Nanobody changes against glucosamine 6-phosphate N-acetyltransferase

The target is glucosamine 6-phosphate N-acetyltransferase, and the binder is a nanobody. Both chains are numbered sequentially.

Target sequence: MEYKVVLGDWDSLQPPARLVRDEVFIQEQKVPVEEEWDDMDKECLHAVAYDKNGETLGTARLLPDGHIGRMAVRKIGRGFGVGGAMLKLLILQAKERGHKEVVLSAQIHAEKFYTRHGFVREGEEYMDAGIPHVQMRHVFV

Starting nanobody: QVQLQESGGGLVQPGGSLRLSCAASGTTGSTNFMGWYRQAPGKERELVASILGDNVFVYAESVEGRFTISRDNVKNTLYLQMNSLKPEDTAMYYCRDIIENSWGQGTQVTVSS

Backbone model:
């Protein structure tokens, strides 16, 4: 599957990013609406993936401090490496900014995915938006 | 070791087009992991477009729909087709081999009336 990733700010990418987050987090995972949205989106670098026909496939964000979050891939985009591509891209952007590491809060069911991309679990599990999470870190060498 | 040489920059009017080329020589891993970056005076270097493997094309939102990245594996050359140029696109443009973390010397693009 050929697909495109667009990087931009929230002003530019909010509509497609909200579409993905609504479908994946709110509708599929049942995250309460008030817990999905925060004020940090305006300060983040966003990634949105599209297929060759312009269909939105996924989204993720990189915070100013090197945290990665809001990683979501729509069901129609799963199984094609879309999440990995966005993750690798945001890691590259963090390196370009001069960060020495990236950090994220992984849903437990996605831990193996992040481990394959060089993240290491740290600390104990905790609940966030009703879903078990663990912090994971990737230190650049 | 890969060596990268950009060409195709120049002075162009707003709305015009340019095509940048990046010839890669030496022991390259492939043109499959390469990108174009730009740096305007007083600004940080930023990603413009990249190819990540055979099937992932990346664009900054500011150039999406106007710029197209492509490659010729026979010539070992990366291209950036730049259409509908704006003054904001004025910058030094750099080619990068992402795997080797190698950079070209850059080619200047100036968009002004």
């Amino acid at each position: 599957m050929e697909y495109k990733v667009v990087l931009g700010d929230w002003d530019s990418l909010q509509p497609p990013a909200r579409l993905v987050r609504d479908e994946v987090f709110i509708q599929e995972q049942k995250v309460p609406v008030e817990e999905e949205w925060d004020d940090m989106d305006k300060e983040c670098l966003h990634a949105v993936a599209y297929d060759k026909n312009g269909e939105t496939l996924g989204t993720a964000r990189l915070l100013p401090d090197g945290h990665i979050g809001r990683m979501a891939v729509r069901k129609i985009g799963r199984g094609f490496g879309v999440g990995g591509a966005m993750l690798k891209l945001l890691i590259l952007q963090a390196k370009e900014r001069g960060h020495k590491e990236v950090v994220l809060s992984a849903q437990i069911h996605a831990e193996k995915f992040y481990t394959r991309h060089g993240f290491v679990r740290e600390g104990e599990e905790y609940m966030d938006a009703g879903i078990p999470h663990v912090q994971m870190r990737h230190v650049f060498v | 070791q890969v060596q990268l040489q950009e060409s195709g920059g120049g002075l162009v009017q707003p709305g015009g087009s340019l095509r940048l080329s990046c010839a890669a020589s030496g022991t390259t891993g492939s043109t499959n992991f390469m990108g174009w970056y730009r740096q305007a005076p007083g600004k940080e270097r930023e990603l413009v477009a990249s190819i990540l493997g055979d099937n992932v094309f990346v664009y900054a939102e500011s150039v999406e729909g106007r710029f197209t990245i492509s490659r010729d594996n026979v010539k070992n050359t990366l291209y950036l087709q730049m259409n509908s140029l704006k003054p904001e696109d004025t910058a030094m443009y750099y080619c990068r081999d992402i795997i080797e973390n190698s950079w070209g010397q850059g080619t200047q693009v100036t968009v002004s009336s």

Every structure here is computed, and so is every outcome, each judged from how good the interface looks in a predicted complex; nothing was measured.

The candidate T28I/N32P/V58I was predicted to compromise affinity for the target, by a large margin, so the starting design stayed the reference. Thr28 and Asn32, both in CDR1, had no steady contact with the target, while Val58 in CDR2 packed against target Leu7 and Leu89. With all three changes the model no longer settled on a binding mode, so there are no new contacts to compare. Proline restricts the backbone, which may have disturbed CDR1, but the three changes were not separated.

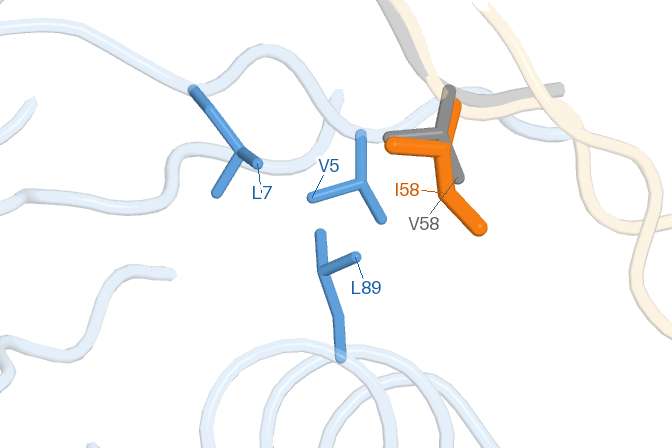
Close-up of V58I, with the old side chain in gray, the new one in orange and target residues Val5, Leu7 and Leu89 in blue. Here and below, any dashes link polar atoms that lie close in one sampled model; the text follows the consensus of the predictions, so the two can differ.

Scored next was N55V/F57M/R96A. Predicted verdict: a large loss, and no change of reference. In CDR2, the side chain of Asn55 hydrogen-bonded to the backbone of target Met1, and its backbone paired with that of Tyr3. Phe57 lay against target Glu2 and paired through its backbone with Tyr3 and Val5. Arg96, in CDR3, formed a salt bridge with target Glu96. The candidate gave no trustworthy complex. Valine's side chain cannot hydrogen-bond as asparagine's does, which probably hurt, though the other two changes may have mattered as much.

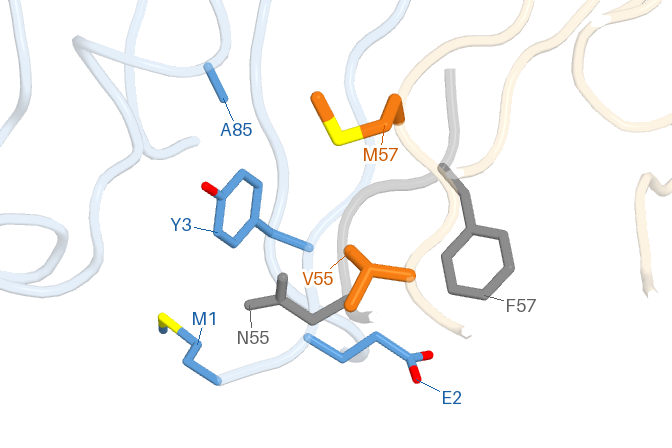
Close-up of N55V and F57M laid onto the earlier design's pose, with target residues Met1, Glu2, Tyr3 and Ala85.

D54K left the binder's predicted hold on the target far looser than the reference's, and the reference was kept. Asp54 is in CDR2 but had no steady contact with the target. The change swaps a negative charge for a positive one, and the predicted binding mode was lost. The contacts do not explain why.

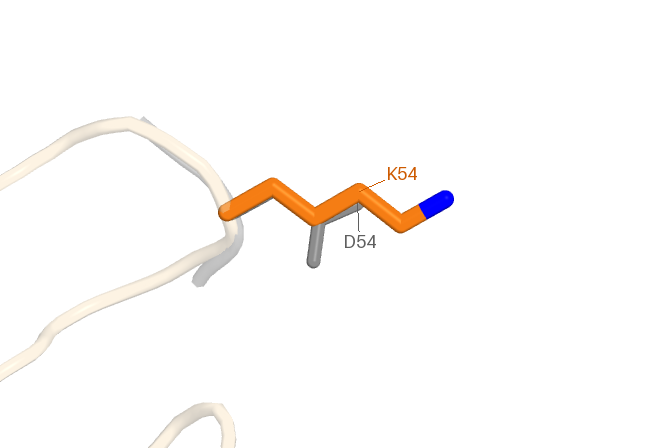
Close-up of D54K laid onto the earlier design's pose, where no target residue is close enough to be drawn.

The model had L52Q weakening the interface with the target severely, and the reference did not move. Leu52, in CDR2, made only marginal contact with target Leu89. Glutamine there left no dependable pose. A polar side chain beside a leucine is a likely poor match, although so slight a contact hardly accounts for so large a predicted loss.

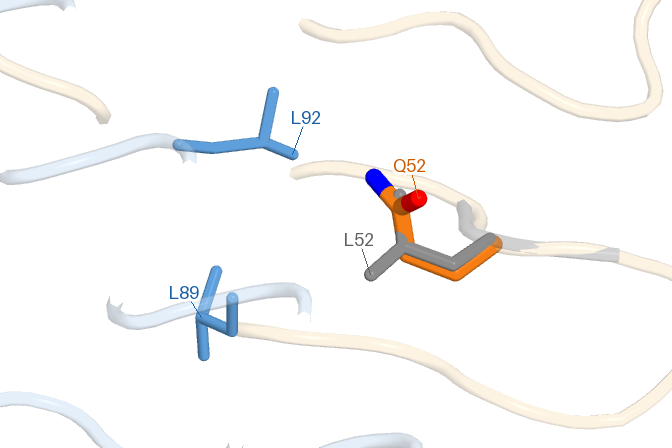
Close-up of L52Q laid onto the earlier design's pose, with target residues Leu89 and Leu92.

What F57T/R96E did to predicted binding, relative to the reference, was reduce it sharply; the starting design remained in place. Phe57 again gave up its aromatic ring, which had rested on target Glu2, and Arg96 gave up its salt bridge with target Glu96. The model could not place this candidate with confidence. Glutamate at binder position 96 would put like charges near each other, a plausible cause of trouble, but F57T came with it and the two cannot be told apart.

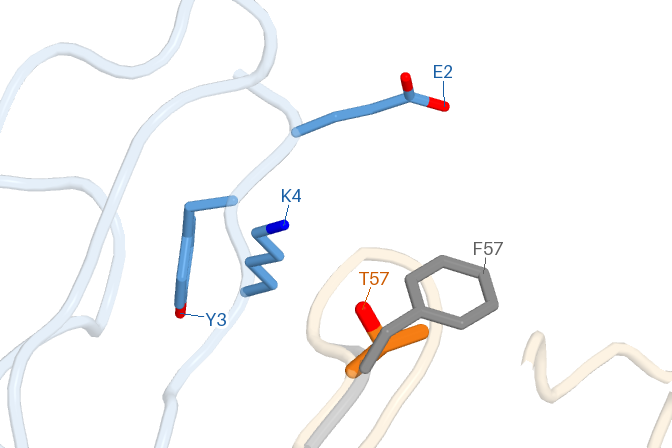
Close-up of F57T, with target residues Glu2, Tyr3 and Lys4.

N55Y/R96P was evaluated next, and the resulting candidate was predicted to be a tighter binder than the reference, which it replaced. This came despite lost contacts: Tyr55 only grazed target Tyr3, without the hydrogen bonds of Asn55, and Pro96 touched nothing on the target. In exchange, unchanged framework residues came into play. Tyr37 hydrogen-bonded to target Gln93, Arg45 formed a salt bridge with target Glu96, and Leu47 packed on Gln93. Arg45 may have taken over the charge pairing that Arg96 gave up. Which of the two changes helped was not yet clear.

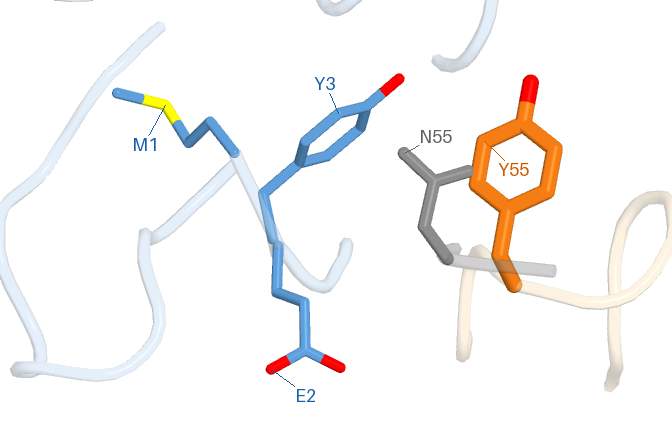
Close-up of N55Y, with target residues Met1, Glu2 and Tyr3.

The candidate Y59R/I98S was predicted to compromise affinity for the target heavily, and N55Y/R96P stayed the reference. Tyr59, in CDR2, paired through its backbone with target Val5 and Leu7. Ile98, in CDR3, packed on target Lys95 and Glu96. No convincing complex came back. Serine is small and polar and offers little of isoleucine's greasy surface, a likely weakness, but Y59R may share the blame.

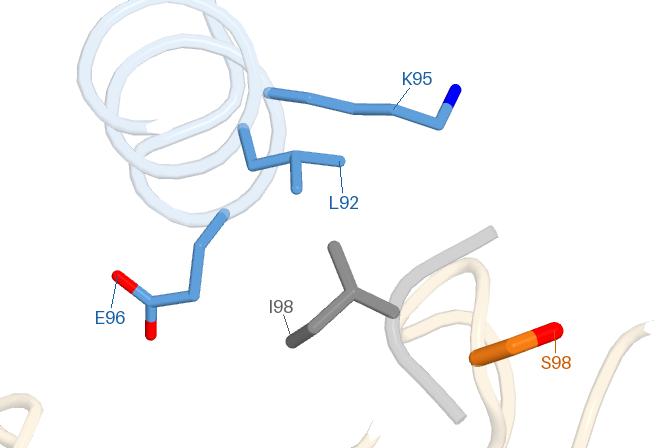
Close-up of I98S laid onto the earlier design's pose, with target residues Leu92, Lys95 and Glu96.

Next scored was V56L/I98Y. Predicted verdict: a large loss, with the reference unchanged. Val56, in CDR2, packed on target Tyr3, and Ile98 sat against Lys95 and Glu96 as before. The binding mode was lost again. Tyrosine is bigger than isoleucine but carries a polar hydroxyl, which may not suit the spot; leucine at 56 was never tried alone.

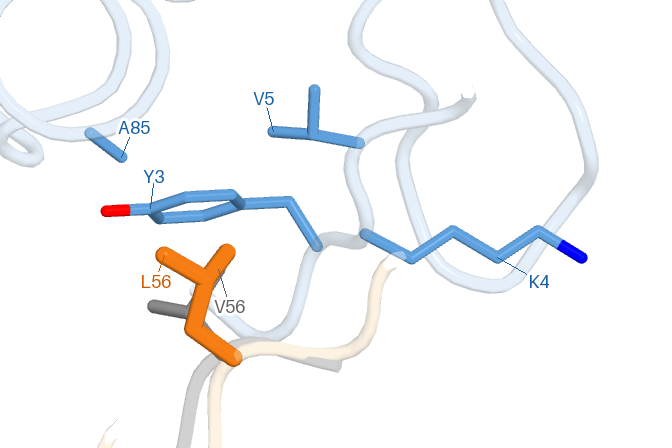
Close-up of V56L, with target residues Tyr3, Lys4, Val5 and Ala85.

V58K/Y59F left the predicted hold on the target far looser than the reference's, and was dropped. Val58 had been packing on target Val5, Leu7 and Leu89, while Tyr59 contributed backbone hydrogen bonds to Val5 and Leu7. The candidate had no reliable pose. A lysine charge among three greasy target residues is the likelier culprit, though Y59F was not tested separately.

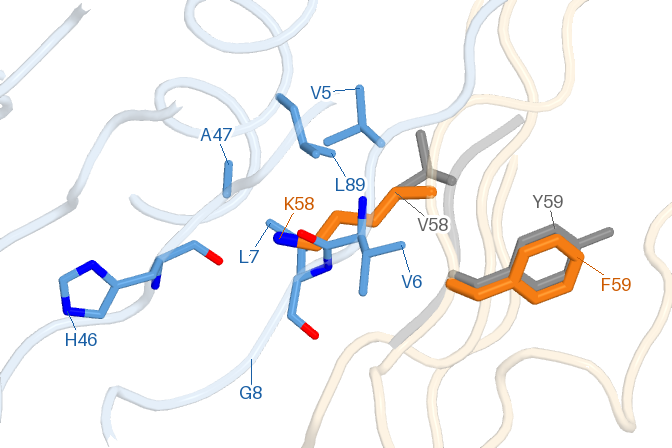
Close-up of V58K and Y59F laid onto the earlier design's pose, with target residues Val5, Val6, Leu7, Gly8, His46, Ala47 and Leu89.

The model had P96R weakening the interface with the target severely, so proline stayed in the reference. Pro96 had no steady contact to lose, and arginine had bridged to target Glu96 in the starting design. Yet with Tyr55 present, restoring it cost the model its confident pose. Arg45 was already paired with Glu96, so a second arginine may have been unwelcome there.

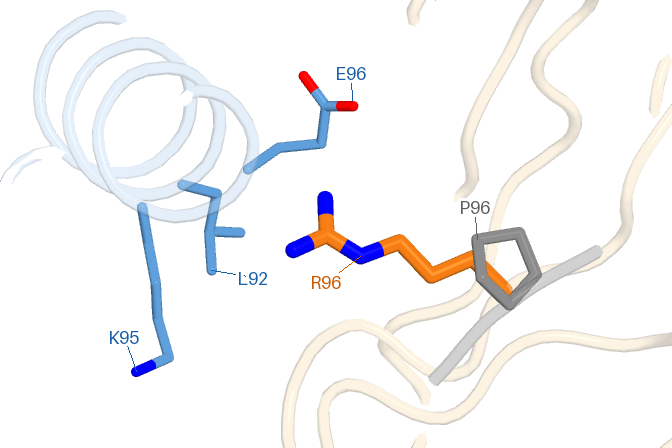
Close-up of P96R laid onto the earlier design's pose, with target residues Leu92, Lys95 and Glu96.

What Y55N did to predicted binding, relative to the reference, was improve it, and the candidate became the new reference. Asn55 regained its side-chain hydrogen bond to the backbone of target Met1 and its backbone pairing with Tyr3, where Tyr55 had barely made contact. The smaller amide side chain probably suits this place better. As a single change, it also shows that the earlier gain did not need Tyr55: the reference now differed from the start only by R96P.

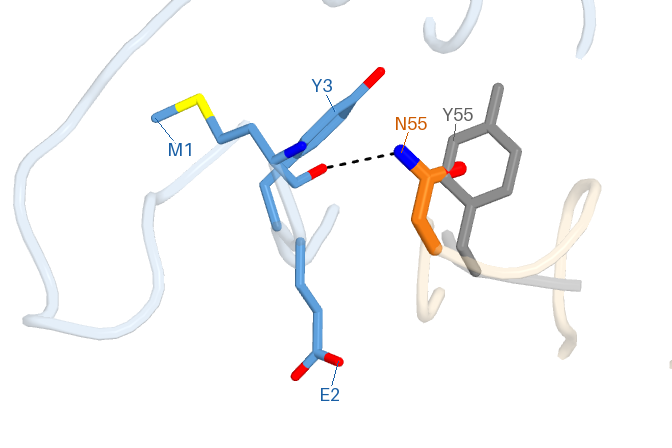
Close-up of Y55N, with target residues Met1, Glu2 and Tyr3.

V58I was evaluated alone, and the resulting candidate was predicted to be a looser binder than the reference, a plain loss rather than a collapse. Valine stayed. Ile58 still packed on target Leu7 and Leu89 but lost Val5. Phe33 gained contact with Leu89, and Leu52 with Lys88, without making up the difference. Both side chains are greasy, so the extra bulk of isoleucine is the likelier problem.

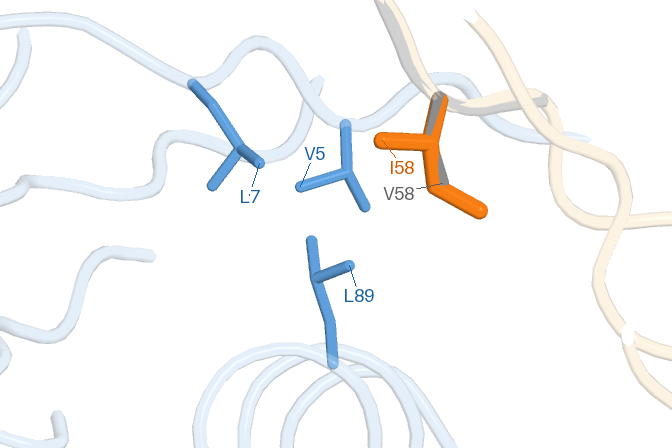
Close-up of V58I, with target residues Val5, Leu7 and Leu89.

The candidate F57N/I98H was predicted to compromise affinity for the target by a wide margin, and the reference held. Phe57 had kept its place on target Glu2 and its backbone pairing with Tyr3 and Val5; Ile98 now packed on Leu92 and Glu96. Neither set of contacts could be traced in the candidate, which lacked a credible pose. Both replacements are more polar than what they replaced, a probable handicap, but their effects were not separated.

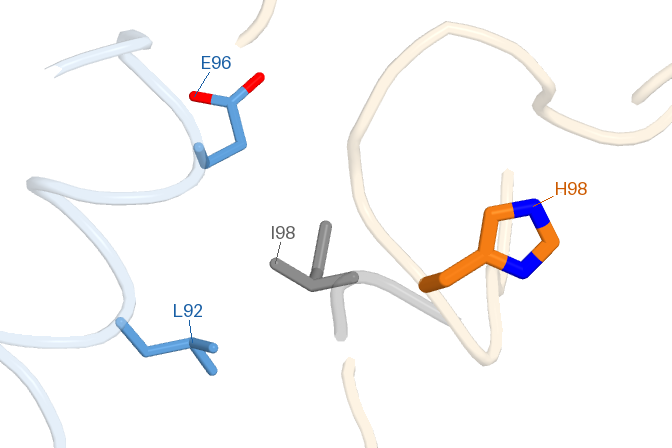
Close-up of I98H laid onto the earlier design's pose, with target residues Leu92 and Glu96.

Next scored was F33W/V58I/P96R. Predicted verdict: a gain, and a new reference. In CDR1, Phe33 had packed on target Leu92 alone; Trp33 reached Lys88, Leu89 and Leu92. Ile58 kept only Leu89, and Arg96 restored the salt bridge with target Glu96. Tyr37 moved its hydrogen bond from Gln93 to Glu96, and Glu64 gained packing on Val6, while Arg45 and Leu47 lost their contacts. Tryptophan's larger aromatic surface may be what offset the cost seen for V58I alone, but Arg96 returned at the same time, so the credit stays shared.

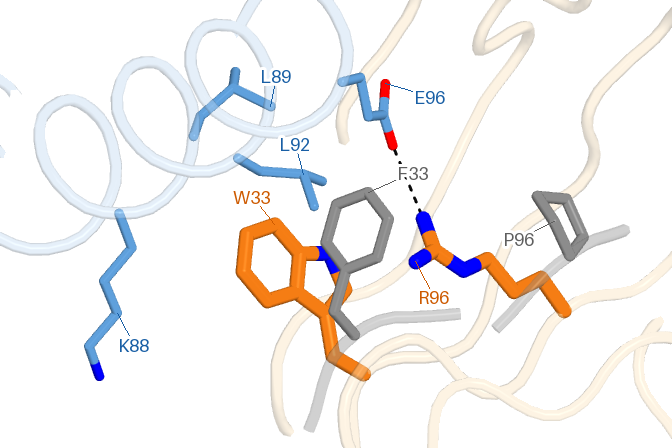
Close-up of F33W and P96R, with target residues Lys88, Leu89, Leu92 and Glu96.

F57E/I98N left the predicted hold on the target far looser than the reference's, and the reference stood. Phe57 had packed on target Glu2 with its backbone paired to Tyr3 and Val5, and Ile98 had packed on Leu92. The model found no pose it could trust. Glutamate at 57 would bring a negative charge close to that of target Glu2, a likely source of repulsion, though I98N may also have contributed.

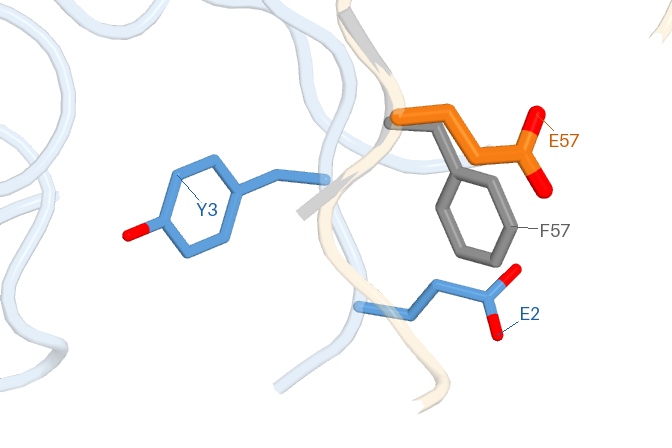
Close-up of F57E laid onto the earlier design's pose, with target residues Glu2 and Tyr3.

The best design overall was therefore F33W/V58I/P96R, built on the Y55N reference. Asn55 and Arg96 are back as they began, so it differs from the start only by Trp33 and Ile58, and its predicted binding is far better.

Final nanobody: QVQLQESGGGLVQPGGSLRLSCAASGTTGSTNWMGWYRQAPGKERELVASILGDNVFIYAESVEGRFTISRDNVKNTLYLQMNSLKPEDTAMYYCRDIIENSWGQGTQVTVSS

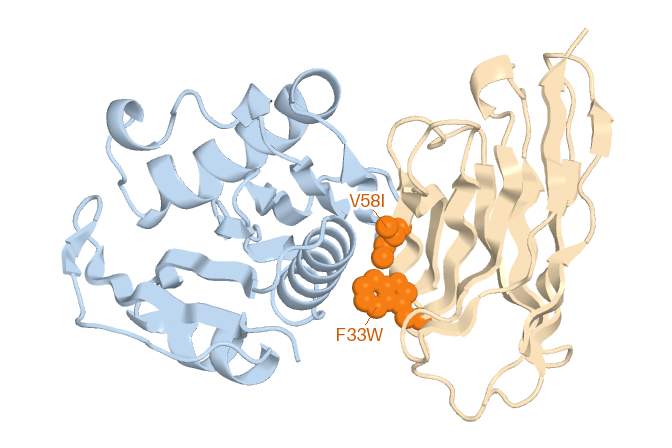
The whole final complex, with the target in pale blue, the binder in pale orange and the side chains that differ from the start as orange spheres.

What this target wants, as far as the predictions go, is a CDR2 that runs along its first strand. Binder residues 55, 57 and 59 pair through their backbones with target Tyr3, Val5 and Leu7, and Glu61 joins in at Leu7. Position 55 favors asparagine, whose side chain also reaches the backbone of Met1. Position 57 favors phenylalanine: every replacement lost the aromatic ring and failed, though always alongside another change. Position 58 needs a greasy side chain; valine did better than isoleucine when tested alone, and isoleucine was accepted only alongside Trp33 and Arg96.

Against the target's helix, the predictions favor a broad aromatic at 33 for Lys88, Leu89 and Leu92, and isoleucine at 98, where all the more polar replacements failed, again only in combinations. Position 96 depends on its surroundings: arginine can pair with target Glu96, proline also worked, and glutamate looks a poor choice. Glu61 and Glu64, which bond to Ser12 and Lys4, were never varied and are best kept. Leu52 and Asp54 are also safer unchanged, even though their few contacts do not show why.